Student: The target is the ribosome assembly RNA-binding protein YhbY from Myxococcota.

Target sequence: MELKGKQRRHLRALGHHLEPVVYVGRNGLGEPQYEAIRQALYDHELIKIKLGKGAEIDLKEMVESIVANTRAACVQTLGKTALFYAPNPDHQRIKLPDPEKDGEDEGEEKP

Starting binder: QIYRFRLGDYTVLVYYERDRGETTLYFRVYDRNGRELFRQDLDVDLDDVYAYADLFYRNGDTYIKLVARFRDDDGDGIMKLTLRVRRRR

Modelled complex:
Amino acid sequence: MELKGKQRRHLRALGHHLEPVVYVGRNGLGEPQYEAIRQALYDHELIKIKLGKGAEIDLKEMVESIVANTRAACVQTLGKTALFYAPNPDHQRIKLPDPEKDGEDEGEEKP
Amino acid sequence: QIYRFRLGDYTVLVYYERDRGETTLYFRVYDRNGRELFRQDLDVDLDDVYAYADLFYRNGDTYIKLVARFRDDDGDGIMKLTLRVRRRR
Repeated sequence: MELKGKQRRHLRALGHHLEPVVYVGRNGLGEPQYEAIRQALYDHELIKIKLGKGAEIDLKEMVESIVANTRAACVQTLGKTALFYAPNPDHQRIKLPDPEKDGEDEGEEKP
Repeated sequence: QIYRFRLGDYTVLVYYERDRGETTLYFRVYDRNGRELFRQDLDVDLDDVYAYADLFYRNGDTYIKLVARFRDDDGDGIMKLTLRVRRRR
């Protein structure tokens, strides 16, 4: 999914104090890990995932694999952690700022 | 040290092994037939590990909740997982 700058800043602020709920270790990522991530996103919408000590993939590979195998967008990376967002399709809890309202106020007539 | 939870048809193991100052934390979930449903190996800094697991039902599906507290390279680490282990109809 595509996130606009205003939306990304909002999600970063919400996620600042989150603790990682998923770790990627020596076993890397496979379908059981992707299922756990999908469940965590369904439950929380916004989660941190940490690349554990001893993992044989790097953070970029972890992020690419998770984005490719889930519906999540990566909001931020910091150190060995990455923040992921996916709206719950049944009950969205996190309200994203509307980028169209900003565009409406800043329309073609803004000098 | 080993944490073993027998939760209905499922077994959850959280244990560690220390070798030459290095500690590996292991997570395993098995069904009643011994089939492995989940595994994770993490290198951690200390063997001061706490784990908790429980089984619950939500909308007819069976879930395992697994929480583990440990120390990693950033200090205190906590892992909280919810695994759907059976869909019931």

All structures and binding effects here are computer predictions, not measurements.

Is predicted binding preserved when the binder carries Leu42Gln+Asp45Asn+Asp72Tyr?

Tutor: No, it's greatly reduced. In the parent, strand residue Leu42 packs against target Tyr23, while loop residues Asp45 and Asp72 form salt bridges with target Lys53 and Lys50. The variant has no reliable pose, plausibly because it gives up a hydrophobic contact and two negative charges together.

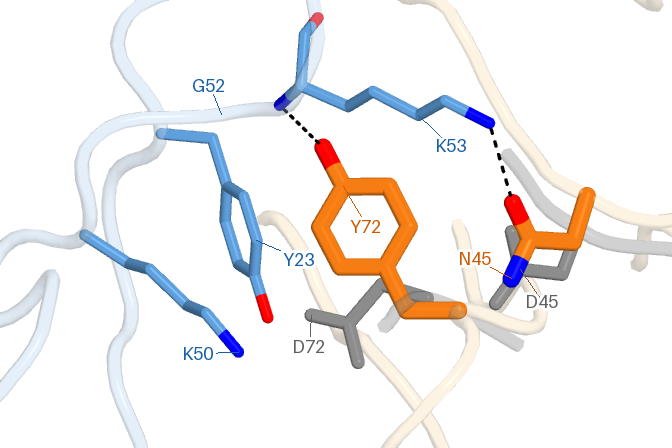
Asp72Tyr and Asp45Asn near target Tyr23, Lys50 and Lys53, with old side chains gray, new ones orange and target residues blue. Each close-up shows one of several predicted models, with close polar atoms joined by dashes; some don't hold up in repeat predictions, and the text doesn't count them.

Student: Is Gln40Asp predicted to bind better, worse or the same as the parent?

Tutor: Worse. Either side chain at this strand position only grazes the target around Gly25 and Asn27. The losses are next door: binder Arg39 loses a hydrogen bond to target Gln33, and binder Asp41 loses its contacts with Asn27.

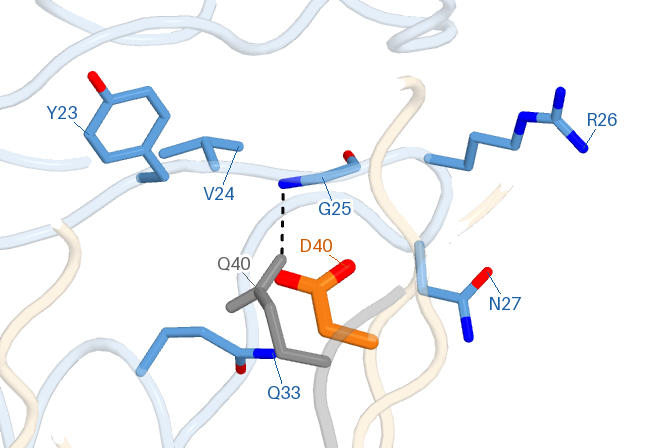
Gln40Asp beside target residues Tyr23 to Asn27 and Gln33.

Student: Characterise the predicted outcome of Gln40Gly+Asp72Glu+Asp73Asn.

Tutor: Severely impaired binding, with no dependable pose. The parent's Asp72 and Asp73 both pair with target Lys50. Glutamate lengthens one partner, asparagine neutralises the other, and glycine may loosen the strand. Any of these could contribute.

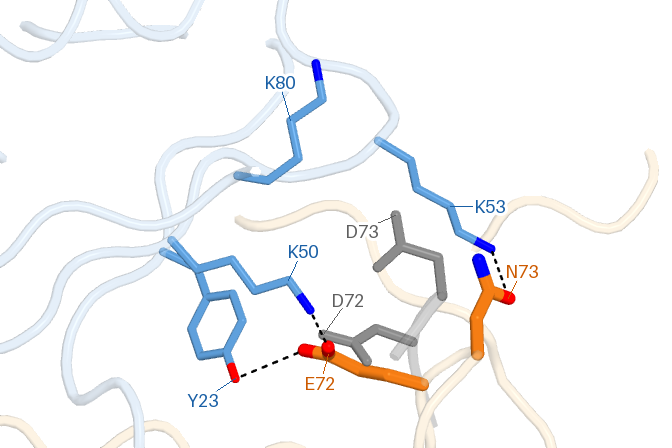
Asp72Glu and Asp73Asn near target Tyr23, Lys50 and Lys53.

Student: Does modelled binding survive Asp43Met+Phe70Tyr+Leu83His?

Tutor: No, it falls sharply, and the pose is uncertain. Methionine cannot replace binder Asp43's salt bridge with target Arg26. The other edits add polarity where Phe70 packs against target Tyr23 and Leu83 brushes target Ala36, so the cause is unresolved.

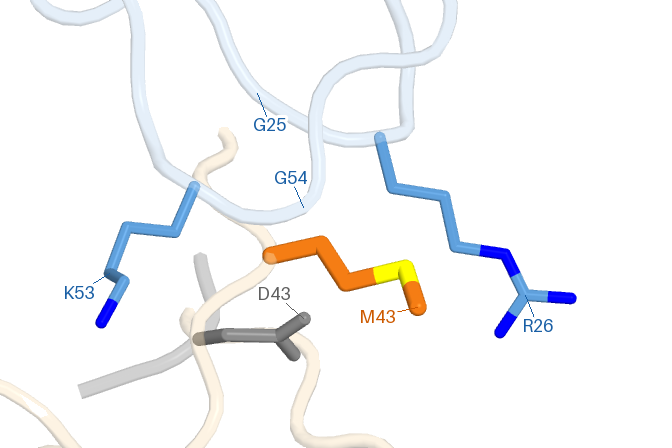
Asp43Met with target Gly25, Arg26, Lys53 and Gly54.

Student: How is Arg58Glu+Phe70Met+Ile78Met expected to compare with the parent?

Tutor: Worse, and it has no trustworthy pose. Binder Arg58 pairs with target Asp43, which glutamate would likely repel. Flexible methionines also replace Phe70's ring against target Tyr23 and Ile78, which lies loosely near target Pro20.

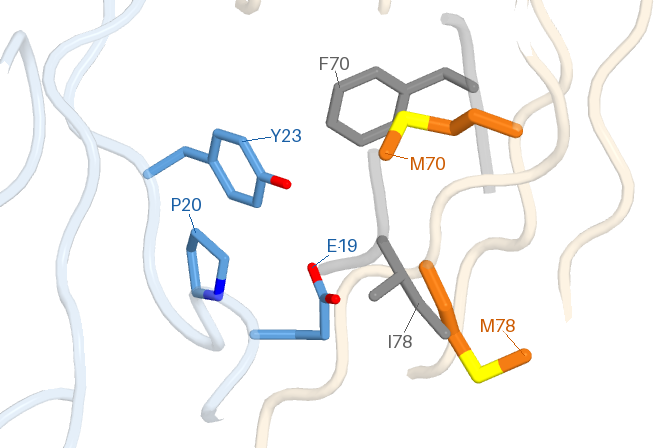
Ile78Met and Phe70Met near target Glu19, Pro20 and Tyr23.

Student: What is the predicted outcome of Leu37Ile+Leu42Tyr+Val44Thr?

Tutor: Greatly impaired binding, without a reliable pose. Binder Leu37 and Val44 only skim target Pro32 and Lys53, whereas Leu42 packs against target Tyr23. A bulkier tyrosine may fit poorly there, though this round cannot single it out.

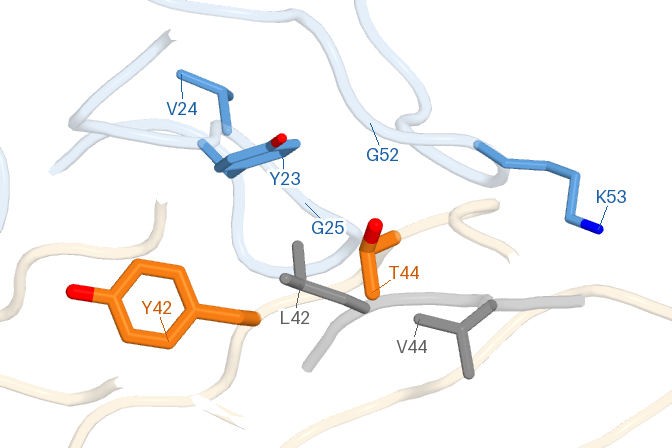
Leu42Tyr and Val44Thr, overlaid on the parent's pose, near target Tyr23, Gly25 and Lys53.

Student: Is predicted binding preserved with Leu66Ile?

Tutor: Preserved and improved, so this becomes the parent. Neither side chain contacts the target steadily. Elsewhere, binder Gln40 gains a hydrogen bond to the backbone of target Tyr23, and binder Arg58 and Tyr63 pack against target Tyr42 and Gln39. Isoleucine favors strands and may help indirectly by settling the sheet.

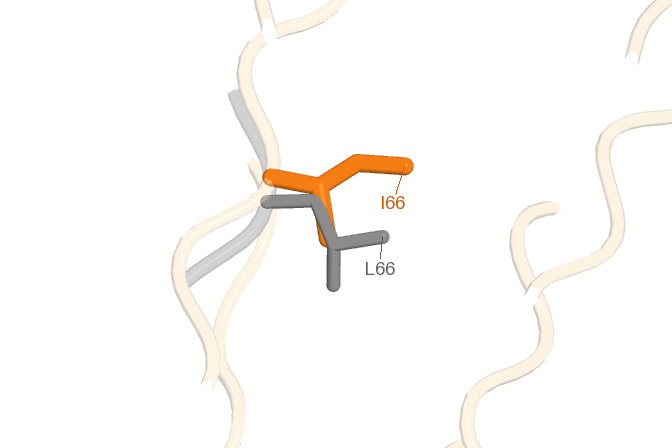
Leu66Ile, with no target residue close enough to show.

Student: Is Lys80Ser better, worse or the same for modelled binding?

Tutor: Worse. Serine keeps the backbone hydrogen bond with target Val21 but loses lysine's packing against it, suggesting that the long hydrocarbon stem is useful. Binder Arg58 and Met79 also lose their packing on target Tyr42 and Val22.

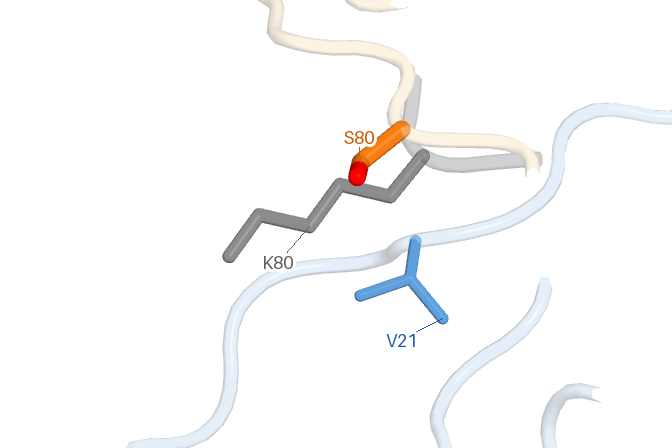
Lys80Ser beside target Val21.

Student: Characterise the prediction for Gln40Asp on the Leu66Ile parent.

Tutor: Strongly impaired binding. Gln40 now hydrogen-bonds to the backbone of target Tyr23, and the shorter aspartate loses that bond without forming another. Binder Asp41 also drops a hydrogen bond to target Asn27.

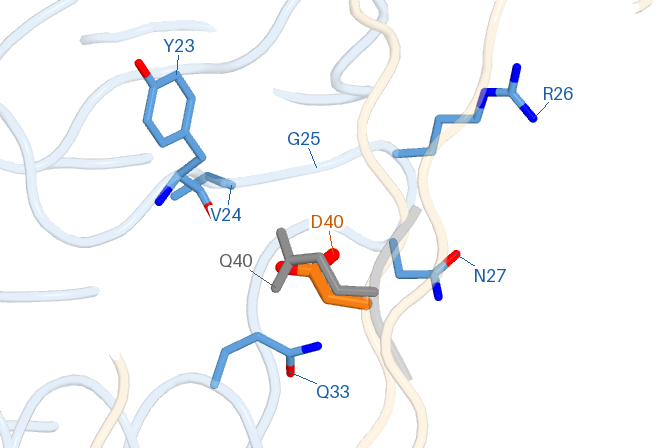
Gln40Asp near target Tyr23, Gly25, Asn27 and Gln33.

Student: Does predicted binding hold up with Gln40Asp+Ile78Ala+Thr82Ile?

Tutor: It improves greatly, and all three edits enter the parent. The pose shifts. Binder Asp40 gives up the Tyr23 bond but hydrogen-bonds to target Gln33 and the backbone of target Arg26 and Asn27. Ala78 forms backbone bonds with target Val21 and Tyr23, which isoleucine only brushed. Where Thr82 packed against target Gln39, Ile82 covers Glu35, Ala36 and Gln39 and makes a backbone bond with Pro32. Binder Thr24 loses its hold on target Arg26, while Asp41 gains a salt bridge there.

Gln40Asp alone scores below both earlier parents, so its value seems to depend on the accompanying edits. Perhaps the smaller alanine lets the strand approach while isoleucine grips the target's helix.

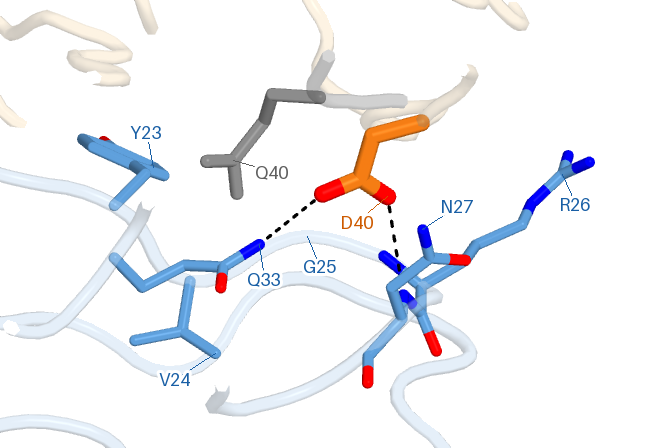
Gln40Asp with target Gly25, Arg26, Asn27 and Gln33.

Student: Is Asp76Pro predicted to be better, worse or the same?

Tutor: About the same, so the parent stays. Proline replaces a like-charge encounter with target Glu19 by packing against it. However, binder Ala78 loses its bond with target Val21 and binder Lys80 its packing on target Val22, possibly cancelling the benefit.

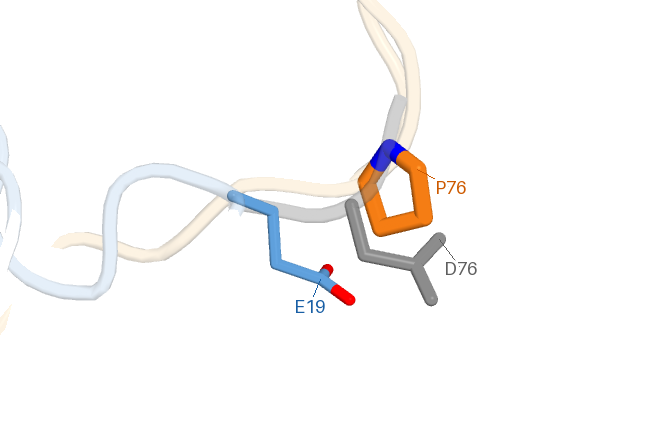
Asp76Pro beside target Glu19.

Student: What is the computed outcome of Leu83Val?

Tutor: Essentially unchanged binding, and the edit isn't kept. Leucine packs against target Pro32, which the shorter valine hardly reaches. The same Ala78 and Lys80 contacts disappear as in the previous round, so these appear dispensable.

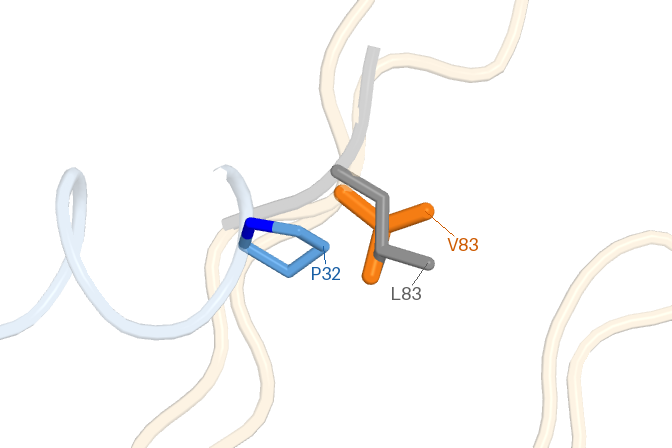
Leu83Val beside target Pro32.

Student: Is modelled binding preserved with Val44Ile+Asp72Ser+Leu81Tyr?

Tutor: Yes, essentially preserved, though the parent stays. Binder Ile44 packs against target Tyr23 as valine does, while Ser72 loses aspartate's hydrogen bond to it. Tyr81 keeps leucine's contact with target Gln33 but not Pro32. New packing by binder Met79 on Tyr23 may help compensate.

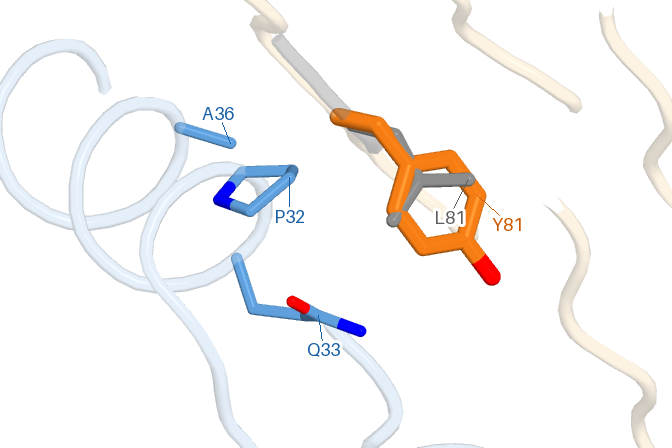
Leu81Tyr near target Pro32, Gln33 and Ala36.

Student: How does Asp40Leu+Asp74Tyr+Ile82Pro compare in the predictions?

Tutor: Far worse, with no credible pose. Leucine cannot make binder Asp40's side-chain hydrogen bonds, and tyrosine cannot form Asp74's salt bridge with target Lys50. Proline lacks the backbone NH that Ile82 presumably offers target Pro32. Each is a plausible cause.

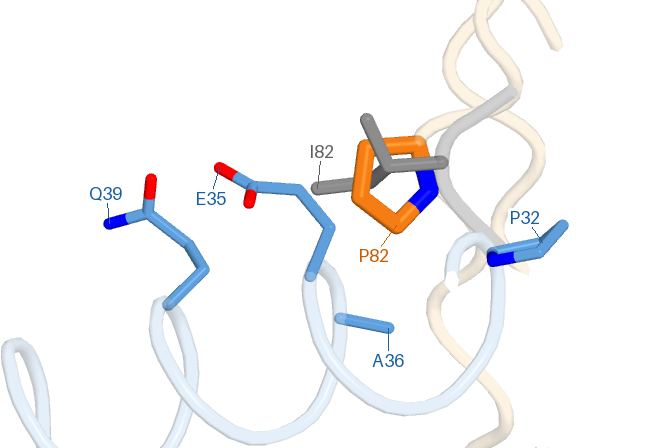
Ile82Pro, overlaid on the parent's pose, with target Pro32, Glu35, Ala36 and Gln39.

Student: Characterise the expected outcome of Asp40Glu+Arg58Phe+Leu83Phe.

Tutor: Greatly impaired binding. Binder Glu40 still bonds to target Asn27 and Gln33 but misses the Arg26 backbone. Phe58 loses arginine's salt bridge, which in this pose is with target Glu35, while Phe83 packs against target Pro32 like leucine. The lost polar contacts may explain the drop, but no edit is isolated.

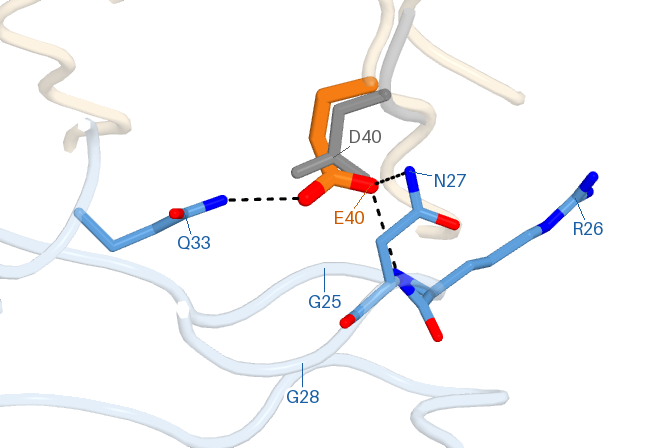
Asp40Glu with target Gly25, Arg26, Asn27 and Gln33.

Student: Is predicted binding preserved with Asp40Thr?

Tutor: No, it's reduced. Threonine makes a hydrogen bond to target Asn27 but loses those to Gln33 and the backbone of Arg26 and Asn27. A single hydroxyl probably cannot replace a carboxylate that accepts bonds from several directions.

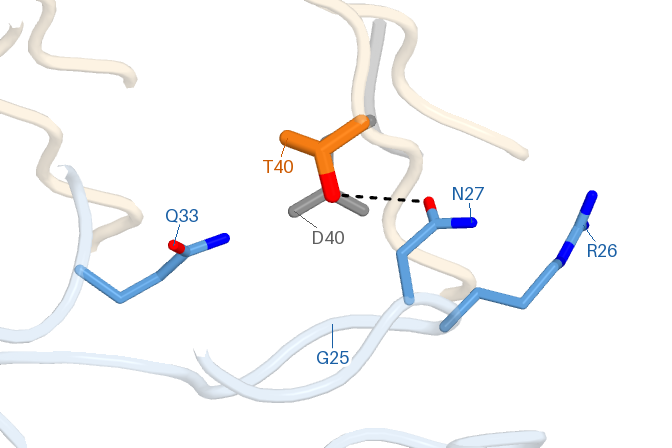
Asp40Thr near target Gly25, Arg26, Asn27 and Gln33.

Student: Which design is best overall?

Tutor: The one carrying Gln40Asp+Leu66Ile+Ile78Ala+Thr82Ile. It is predicted to bind far better than the starting design, with a confidently modelled interface.

Its sequence is: QIYRFRLGDYTVLVYYERDRGETTLYFRVYDRNGRELFRDDLDVDLDDVYAYADLFYRNGDTYIKIVARFRDDDGDGAMKLILRVRRRR

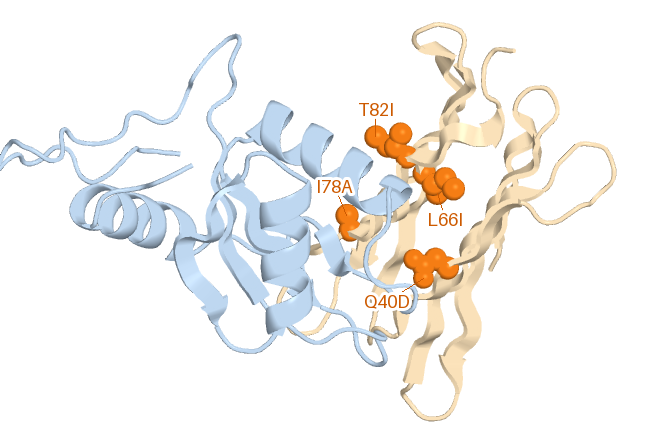
The final complex, with the target pale blue, the binder pale orange and side chains that differ from the start as orange spheres.

Student: What does this target want from a binder?

Tutor: The predictions favor two binder strands making backbone hydrogen bonds, one with target Arg26 and Asn27, the other with Val21, Tyr23 and Pro32. They favor aspartate at binder position 40 in combination with a small residue at 78 and a hydrophobic one at 82, against the target's helix. Isoleucine suits position 66, and a long side chain seems useful at 80.

Around these, the best model places hydrophobic binder residues 42, 44 and 70 against target Tyr23. Binder aspartates 41, 43, 45 and 74 meet target Arg26, Lys53 and Lys50, and binder Arg58 meets target Glu35. Evidence for these comes from contacts and combined edits, so it is less direct.

Binder positions 44, 72, 76, 81 and 83 tolerate some change in this pose. The predictions argue against introducing Asp40 alone, replacing it once its hydrogen bonds form, shortening Lys80 to serine, or making combined edits that remove salt bridges.